Interviewer: We start with two sequences. The target is a ferritin-like domain-containing protein from Kribbella, possibly one domain of a longer chain: MTDTVRDLIHGNASMVAPGAALGALSHGFELASAKDFNSDVEVLNYALTLEYLEAEFYRQGNSAGLLKGTEKKYLMQIGADEASHVATVTATIQKLGGTPVGAPAVDFGGAFESRKSYLTTSHIFENKGVGAYLGAAGFVKDKMILQAAAGIFGVEARHAAVVGNLLGLKAEGGVYMGSTEVGIPKADVLKAVAPFLQDPAKVVAAITL
The starting binder is a 77-residue minibinder: SEEEAKAKVEPEADIGQVRLQILFFMQGRPLEEIKAYKADFKEYAKEELNEKNAKEIEKSYDRLIKYLEKMDKKRNQ

This is the structural model for those sequences.
């Protein structure tokens, strides 16, 4: 019922302790098999899909005229960073002899209706990107690729912090949470971004092969 | 607090906030529970958002369910 949903969303969803929230992030989805990725090319194509999603998100959001002044400058630079990530990951896949996946068909819905919806959605994507890179890190075999991925991870964490601050979130428990980031399994990241993909199953098929 | 409750009753809820609330809800929940709450979230979105954005939520929720059903079928085979 609507009251049950309001209770779940309302008040004390945060009364689930931070450790329980971390458990919920990793527990309630079926954890991916021990072989989320069988190769560095698979990790990189997974990352490339998410980078395409983010790059297109900022392209559309920055074109919607929602921001001004400093906020506009920050989100323009963040968008440029995501475009750079697309290019870097693409080139790395090609250097490994792999075939980069194409950009997914996206549907951001009403994300660009207001400044608040844009920044809130940006904050979601940057935090999922952070979790995605951290969750994939243990599957990367080439140490130079791992180091490059860690570099992107770090910048996306800073993007999340910039946007969280623009949203007026408190530091601990808002802009950041806990003393370490939490890796998110592939299946859970894909579940989180599926609402923004026109055909999520097609995307998963493309990056699995 | 009462001030937080009053802020949450603001007439124009943001679609990003509703999406975040759904994201929080679906974490740790099985597909069958996500399906069971579809009608409740549809009604919730209608109460919190304008008609256009409520339809966007419903569309994306359906997309999520269809995706999860497909992934669940593969895992069980």
């Amino acid at each position: 019922m609507t009251d049950t949903v309001r209770d779940l969303i309302h008040g004390n969803a945060s009364m689930v302790a931070p450790g329980a929230a971390l458990g919920a992030l990793s527990h309630g989805f079926e954890l991916a098999s021990a072989k989320d990725f069988n190769s560095d090319v698979e990790v990189l194509n997974y990352a490339l899909t998410l980078e395409y999603l983010e790059a297109e998100f900022y392209r559309q959001g920055n074109s919607a005229g929602l921001l001004k002044g400093t906020e506009k400058k920050y989100l323009m630079q963040i968008g440029a960073d995501e475009a750079s990530h697309v290019a870097t990951v693409t080139a790395t896949i090609q250097k490994l002899g792999g075939t980069p996946v194409g950009a997914p068909a996206v549907d951001f819905g009403g994300a660009f209706e207001s400044r608040k919806s844009y920044l809130t959605t940006s904050h979601i994507f940057e935090n999922k990107g952070v979790g995605a890179y951290l969750g994939a890190a243990g599957f990367v075999k080439d140490k130079m690729i791992l180091q490059a991925a860690a570099g992107i991870f770090g910048v996306e964490a800073r993007h999340a912090a910039v946007v969280g601050n623009l949203l007026g979130l408190k530091a601990e428990g808002g802009v950041y949470m806990g003393s370490t980031e939490v890796g998110i399994p592939k299946a859970d990241v894909l579940k989180a971004v599926a609402p923004f993909l026109q055909d999520p199953a097609k995307v998963v098929a493309a990056i699995t092969l | 607090s009462e001030e937080e409750a009053k802020a949450k009753v603001e007439p124009e809820a943001d679609i990003g906030q509703v999406r975040l609330q759904i994201l929080f809800f679906m974490q740790g929940r099985p597909l069958e529970e996500i399906k069971a709450y579809k009608a409740d979230f549809k009604e919730y979105a209608k109460e919190e958002l304008n008609e256009k954005n409520a339809k966007e939520i419903e569309k994306s929720y359906d997309r999520l369910i269809k995706y999860l059903e497909k992934m669940d079928k593969k895992r069980n085979q």
Where on the target does the binder sit?

Designer: It lies across several helices and the loops between them. One patch is near the target's N-terminus, where V5, L8 and I9 offer a greasy surface beside the positive charge of R6. A second runs from D107 through G109 and G110 to E113, K116 and S117, mixing both charges with bare backbone. The third spans L190 to V204 and is mostly nonpolar, with A192, A194, P195, F196, P200 and A201. The binder answers with its second, third and fourth helices. Everything here, poses and outcomes alike, is computed by a structural model and likely at best; none of it has been measured.

Interviewer: How is each mutant judged?

Designer: Against the running best. A mutant that is superior takes its place, and later substitutions build on it; otherwise the running best stays as it is.

Interviewer: The first substitution is R to Y at position 63. What does the arginine do?

Designer: R63 is on the binder's fourth helix. It forms a salt bridge with the target's D107, its side chain hydrogen-bonds to the backbone of P195 and L197, and it packs against L197, Q198 and P200. With tyrosine there, the modelled interface deteriorates sharply, and the running best is kept. The model can't settle on a pose, so Y63 has no contacts we can trust. A likely reason is charge: tyrosine can't replace arginine's salt bridge to D107.

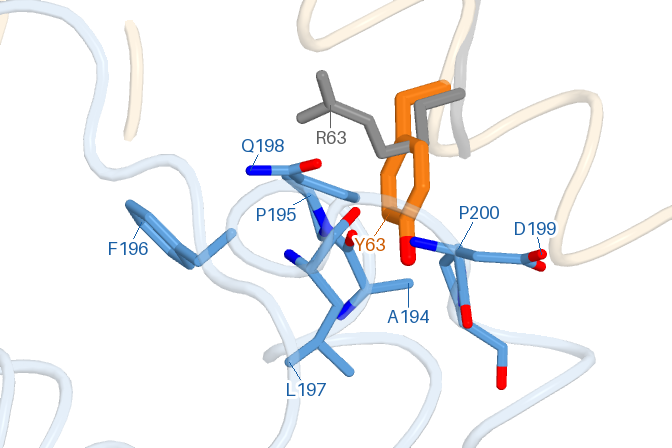
R63Y on the binder, laid onto the earlier pose, with the old side chain in gray, the new one in orange and target residues including P195, L197, Q198 and P200 in blue. In every panel, a dashed line is a polar contact in that particular model; only those that persist from model to model count as bonds in the text.

Interviewer: Next is R to M at position 19, on the second helix.

Designer: R19 packs against the target's F196, an aromatic ring. The methionine mutant is predicted to bind much more weakly, and it isn't carried forward. No dependable placement emerges for M19. Arginine's flat, charged end group suits an aromatic surface, and methionine has nothing like it, which may be the reason.

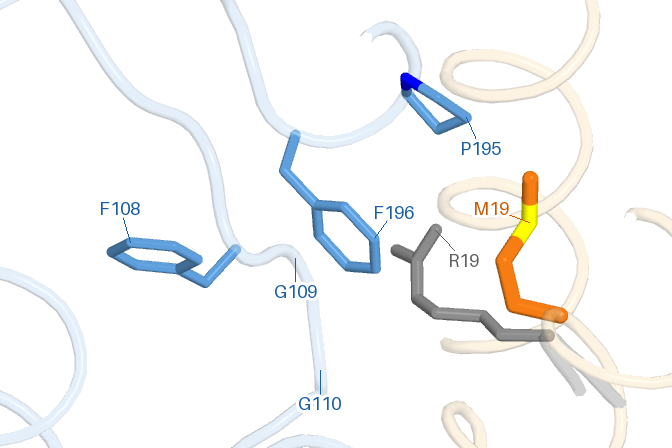
R19M on the binder, laid onto the earlier pose, near target residues F108, G109, P195 and F196.

Interviewer: Now two substitutions together, both on the fourth helix: S to I at position 60 and Y to H at position 67.

Designer: S60 sits against the target's P195. Y67 has a broader role, packing on L190, A194, P200, A201 and V204. The double mutant is far inferior by the score, so both original residues stay. The model gives no trustworthy position for either new side chain. Histidine is smaller and more polar than tyrosine, which may suit that nonpolar pocket less well, but the two changes came together and the blame can't be divided.

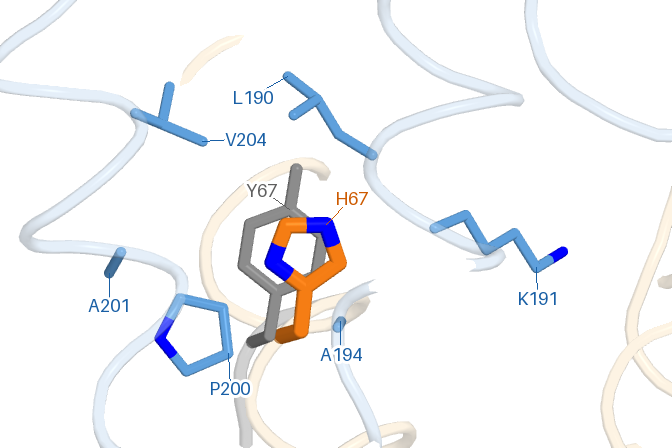
Y67H on the binder, laid onto the earlier pose, with target residues L190, A194, P200, A201 and V204.

Interviewer: At position 56, E to A. What is the glutamate near?

Designer: It packs on the target's G109, with its negative charge uncomfortably close to that of D107. On paper, removing the charge looks attractive. Yet the substitution is expected to reduce affinity, and E56 remains. A56 still packs on G109 and the like-charge clash is gone, so the contacts don't explain the result.

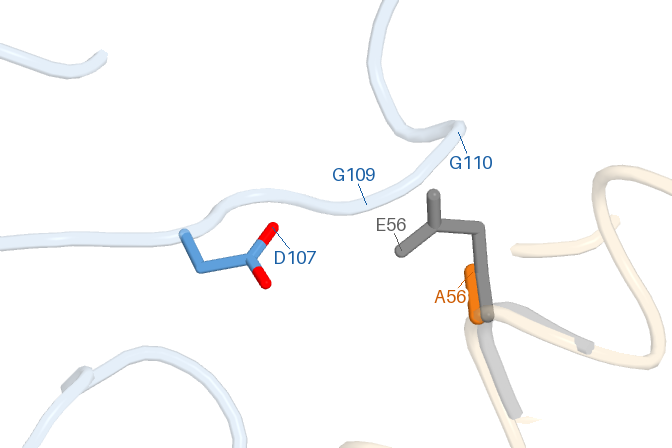
E56A on the binder, beside target residues D107, G109 and G110.

Interviewer: Then F to M at position 24, on the second helix.

Designer: F24 makes no steady contact with the target. Replacing it gives a mutant that is predicted to bind more tightly, and M24 enters the running best. The methionine now packs on the target's V16, and elsewhere the binder's Y44 picks up T2. Methionine's slim, nonpolar chain probably suits a small hydrophobic neighbor like valine.

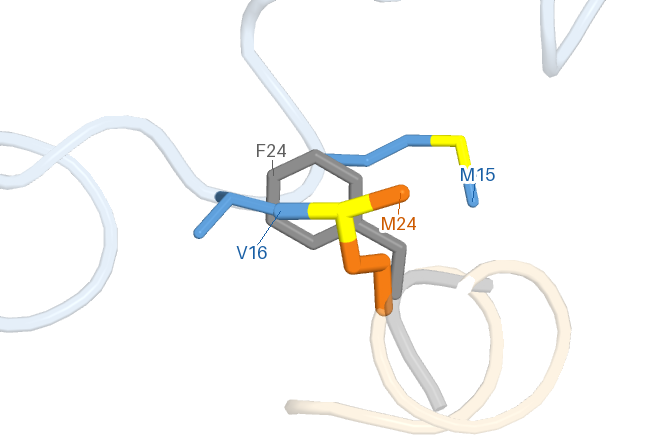
F24M on the binder, near target residues M15 and V16.

Interviewer: Back to position 63, this time R to M.

Designer: The arginine still has its salt bridge to D107, its hydrogen bonds to the backbone of P195 and L197, and its packing on the residues around them. Predicted binding is greatly reduced with methionine, and R63 stays. Once more the model offers no reliable pose. Methionine is long but uncharged, so the loss of the salt bridge fits here as it does for tyrosine.

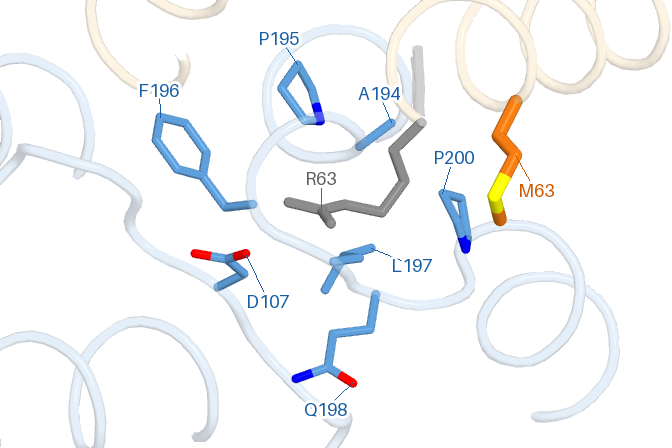
R63M on the binder, laid onto the earlier pose, with target residues D107, P195, L197, Q198 and P200.

Interviewer: Position 27 is in the loop after the second helix. The substitution is Q to E.

Designer: In the running best, Q27 has only a glancing contact with the target's K128. With glutamate the modelled interface improves, and E27 is carried forward. Oddly, E27 itself holds no steady contact. Y37 of the binder gains packing on V5, while Y44 loses T2. A negative charge in the neighborhood of K128 could help at longer range, but that is a guess, since the contacts don't show it.

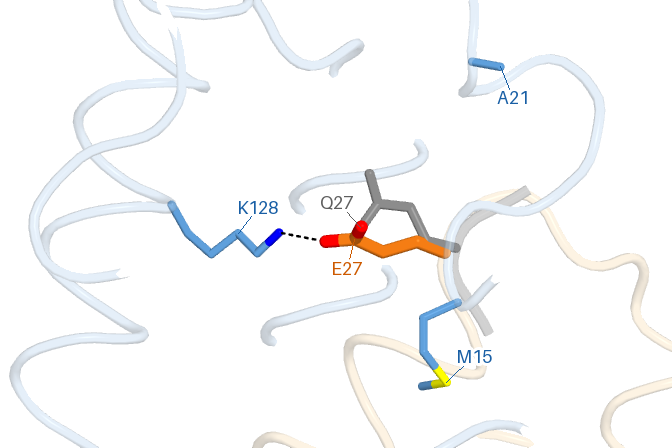
Q27E on the binder, near target residues M15, A21 and K128.

Interviewer: What about F to L at position 25?

Designer: F25, on the second helix, packs on the target's L8. The leucine mutant is inferior by the score, so the phenylalanine stays. L25 keeps L8 and even adds I9, which means a tally of neighbors would point the other way. Perhaps the smaller side chain covers less of that greasy surface than the aromatic ring does.

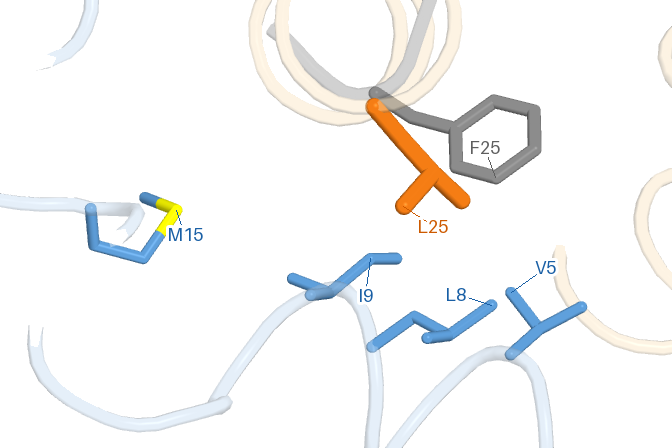
F25L on the binder, with target residues V5, L8, I9 and M15.

Interviewer: Another pair: D to H at position 14 and L to D at position 23.

Designer: D14, in the loop before the second helix, packs on the target's K116 and S117. L23, on that helix, packs on A192. Together the two substitutions are expected to reduce affinity severely, and neither is kept. Neither new residue can be placed with confidence. Aspartate would put a charge where leucine met a nonpolar alanine, and histidine would give up the negative charge beside K116. Either could matter, and this mutant can't say which.

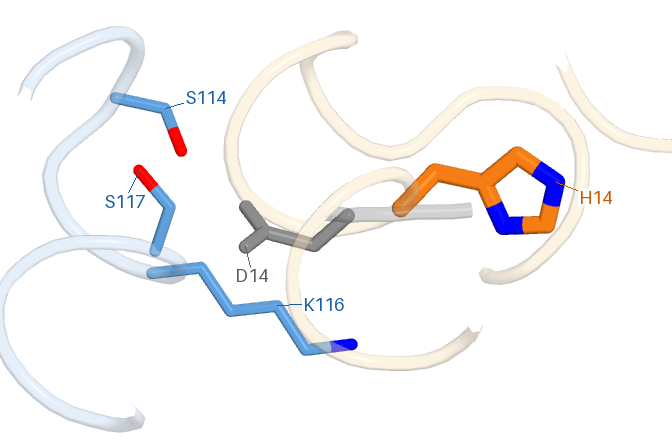
D14H on the binder, laid onto the earlier pose, near target residues S114, K116 and S117.

Interviewer: Position 19 comes up again, now R to K. The positive charge is kept.

Designer: It is, and that makes it a useful comparison, because R19 touches F196 through packing. Even so, the lysine mutant is predicted to bind far more weakly, and R19 remains. The model again has no firm pose to show. Charge alone therefore doesn't seem to be enough; like methionine, lysine lacks arginine's broad, flat end group.

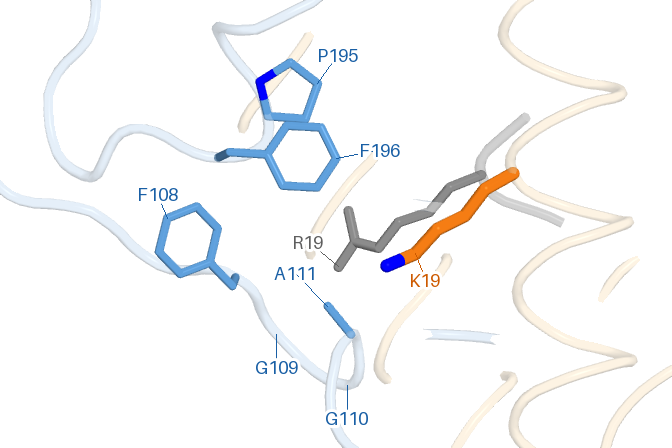
R19K on the binder, laid onto the earlier pose, near target residues F108, G110, P195 and F196.

Interviewer: Two substitutions to isoleucine: D to I at position 40 and M to I at position 71.

Designer: D40, on the third helix, packs on the target's M1. M71, near the end of the fourth, only brushes A201 and V204. By the score the double mutant is far inferior, and the running best is unchanged. Where either isoleucine would settle is unclear. The swap at position 40 removes a negative charge, which may count, but position 71 changed too, so the cause stays open.

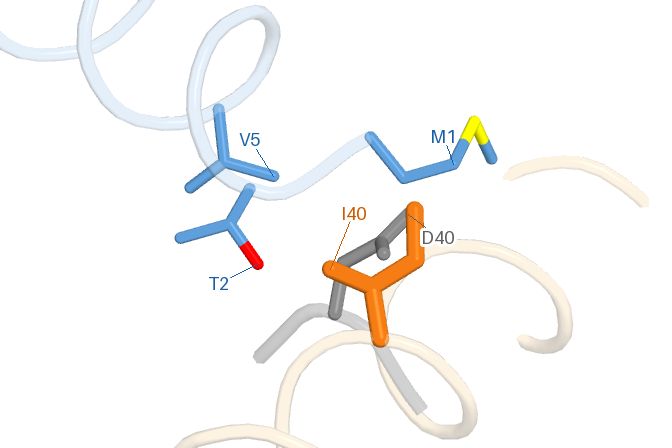
D40I on the binder, laid onto the earlier pose, with target residues M1, T2 and V5.

Interviewer: Position 63 once more, R to N. Asparagine is at least polar.

Designer: In the running best, R63 holds its salt bridge to D107 and its hydrogen bonds to the backbone of P195 and L197, and packs on Q198 and P200. The modelled interface deteriorates badly with asparagine, and the arginine stays. No contacts can be read for N63. Polarity doesn't rescue the position: asparagine is short and neutral, so it can't supply the salt bridge either.

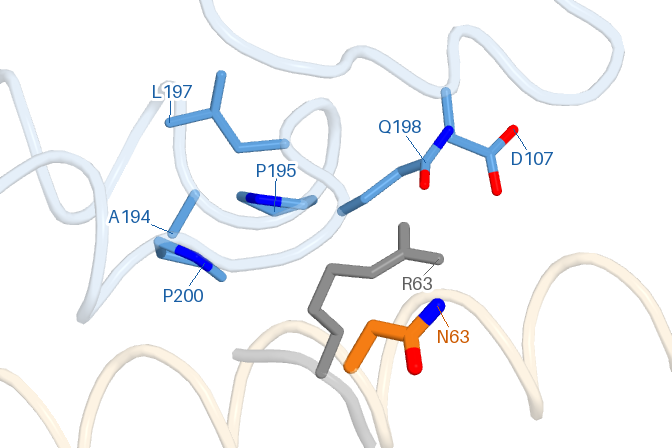
R63N on the binder, laid onto the earlier pose, with target residues D107, P195, L197, Q198 and P200.

Interviewer: Then L to K at position 23 with E to D at position 27.

Designer: L23 packs on the target's A192, while E27 has no steady contact. The pair leaves predicted binding strongly reduced, and both residues revert. The model isn't sure where the mutant sits. Lysine puts a charge against nonpolar A192, a plausible cause, though the shorter acid at position 27 can't be ruled out.

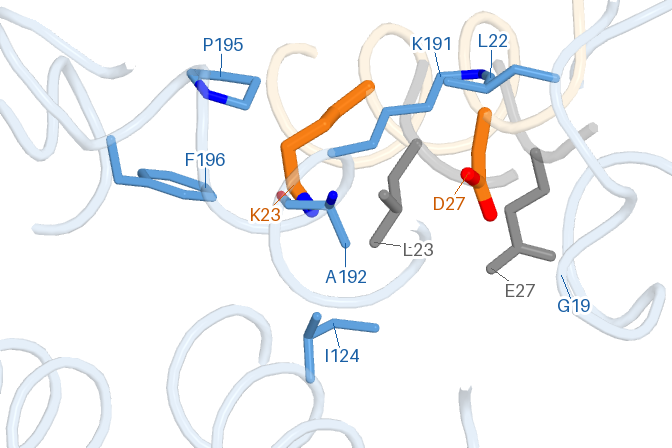
L23K and E27D on the binder, near target residues K191, A192, P195 and F196.

Interviewer: Position 24 returns, M to F. That restores the starting residue.

Designer: Yes, but in a binder that now has E27. Here M24 makes only a faint contact with the target's M15. The phenylalanine mutant is predicted to bind more weakly, so M24 is retained. F24 finds no steady partner, just as in the starting design. The bulkier, stiffer ring may simply be harder to accommodate than methionine.

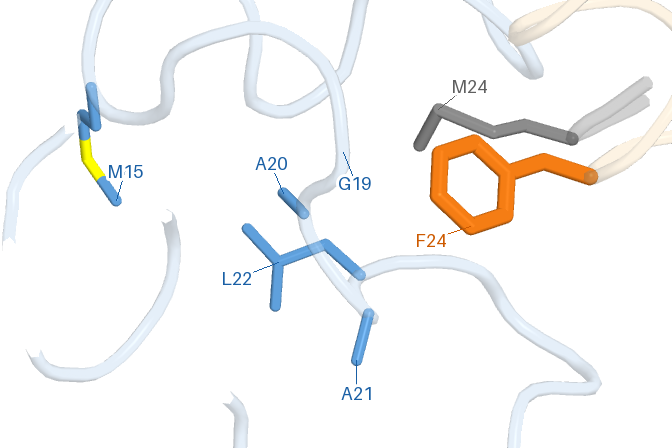
M24F on the binder, near target residues M15, G19, A20 and L22.

Interviewer: At position 40, D to E. Same charge, slightly longer.

Designer: D40 packs on M1 of the target. This small change is expected to reduce affinity by a wide margin, and the aspartate stays. The model can't commit to a pose for E40. Charge is preserved, so the extra length is the obvious suspect, though no contacts are there to confirm it.

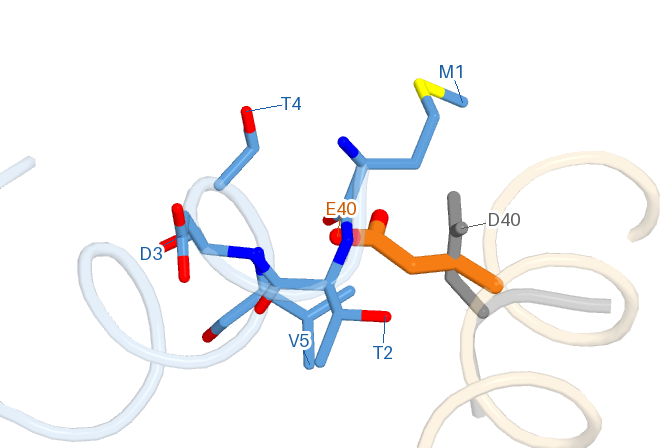
D40E on the binder, laid onto the earlier pose, near target residues M1, T2, D3, T4 and V5.

Interviewer: M to F at position 24 again, now with Y to F at position 61.

Designer: M24 has that faint contact with M15, and Y61, on the fourth helix, has no steady one. The double mutant is inferior to the running best, which stands. This time F24 packs on M15, A17 and P18, but the whole pose shifts. The binder's D14 loses K116 and S117, and I15 trades G110 for E113; Q17 gains a hydrogen bond to T120, and V18 packs on I9. F61 still touches nothing steadily. The local gain may be outweighed by the disturbance around D14, but with two changes that remains tentative.

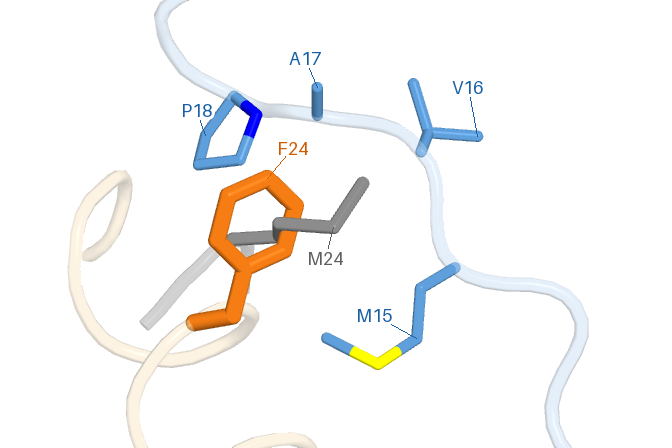
M24F on the binder, near target residues M15, V16, A17 and P18.

Interviewer: And D to Y at position 40?

Designer: The aspartate's neighbor is still M1. With tyrosine, predicted binding is reduced, and D40 is kept. Y40 packs on the target's I9, and M26 gains K191 and A192. In exchange, F25 loses L8 and F41 loses V5. Tyrosine is much bulkier than aspartate, so it may win its own contact at its neighbors' expense.

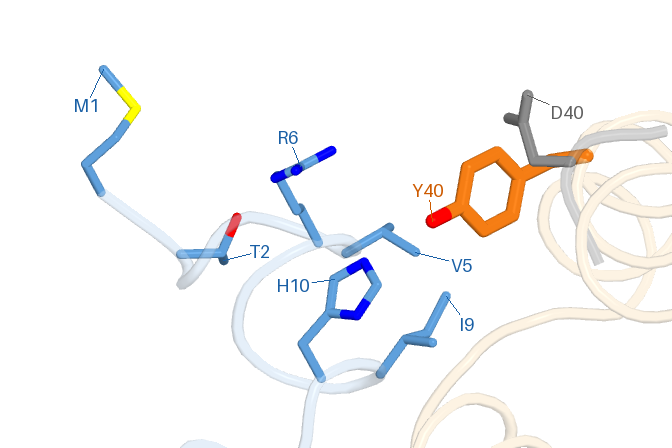
D40Y on the binder, with target residues M1, T2, V5, R6 and I9.

Interviewer: Now L to I at position 23 together with F to W at position 41.

Designer: L23 packs on the target's A192, and F41, on the third helix, packs on V5. The double mutant is superior by the score and becomes the running best. I23 keeps A192, while W41 holds V5 and adds I9. Y37 gains packing on D3 and a side-chain hydrogen bond to its backbone, and M26 gains K191; L64 gives up K191. Tryptophan's larger aromatic surface is a reasonable explanation, but the isoleucine arrived with it, so the credit is shared.

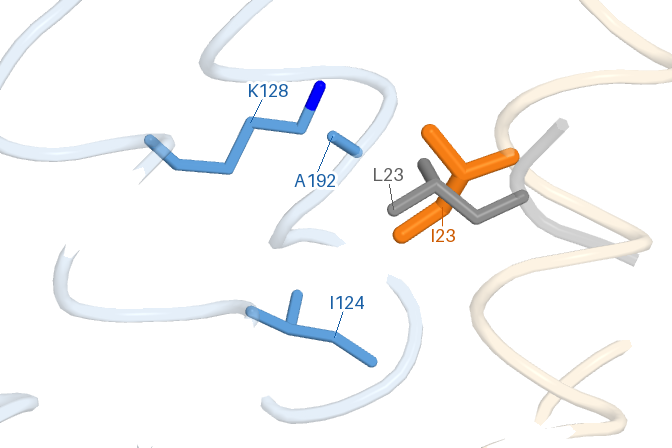
L23I on the binder, near target residues I124, K128 and A192.

Interviewer: Where does that leave the design?

Designer: The overall best carries four substitutions relative to the start: L to I at position 23, F to M at position 24, Q to E at position 27 and F to W at position 41. It is predicted to be far superior to the starting design, with a confidently modelled interface. Its sequence is: SEEEAKAKVEPEADIGQVRLQIIMFMEGRPLEEIKAYKADWKEYAKEELNEKNAKEIEKSYDRLIKYLEKMDKKRNQ

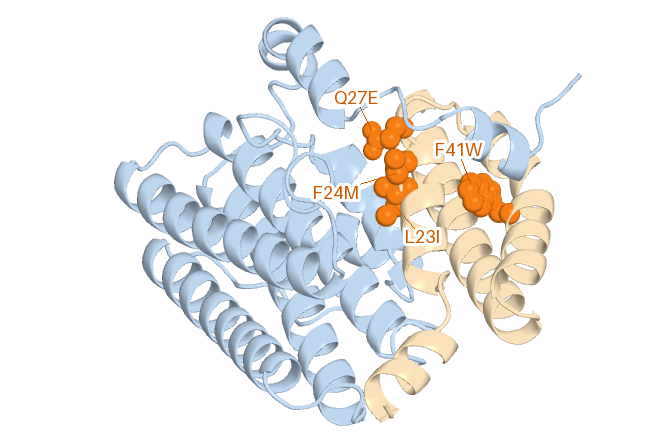
The whole final complex, with the target in pale blue, the binder in pale orange and the side chains that differ from the start as orange spheres.

Interviewer: So what does this target want from a binder?

Designer: The predictions favor arginine at two binder positions. At 63, tyrosine, methionine and asparagine all cost a great deal, consistent with a need for positive charge facing D107 and reach to the backbone of P195 and L197. At 19, against F196, even lysine is a poor substitute, so arginine's shape seems to matter as well as its charge.

Interviewer: And the greasy patches?

Designer: Around V5, L8 and I9, they favor large aromatics: phenylalanine over leucine at position 25, and probably tryptophan at 41, though that was only tried alongside a change at 23. Against A192, position 23 appears to want a nonpolar side chain, since both mutants that put a charge there do much worse, each with a second change. Position 24 prefers methionine to phenylalanine. Y67 fills the pocket from L190 to V204 and is best left alone, though its only test was shared with position 60.

Interviewer: What should be avoided?

Designer: Altering D40: glutamate and tyrosine alone, and isoleucine in a pair, all do worse, so both charge and compact size may count. Avoid trimming E56 merely because D107 is close, because alanine is predicted to be worse. Glutamate is favored over glutamine at 27, for reasons the contacts don't reveal. Finally, don't judge by contacts alone: leucine at 25 and phenylalanine at 24 each gained neighbors in a mutant that was still predicted to bind more weakly.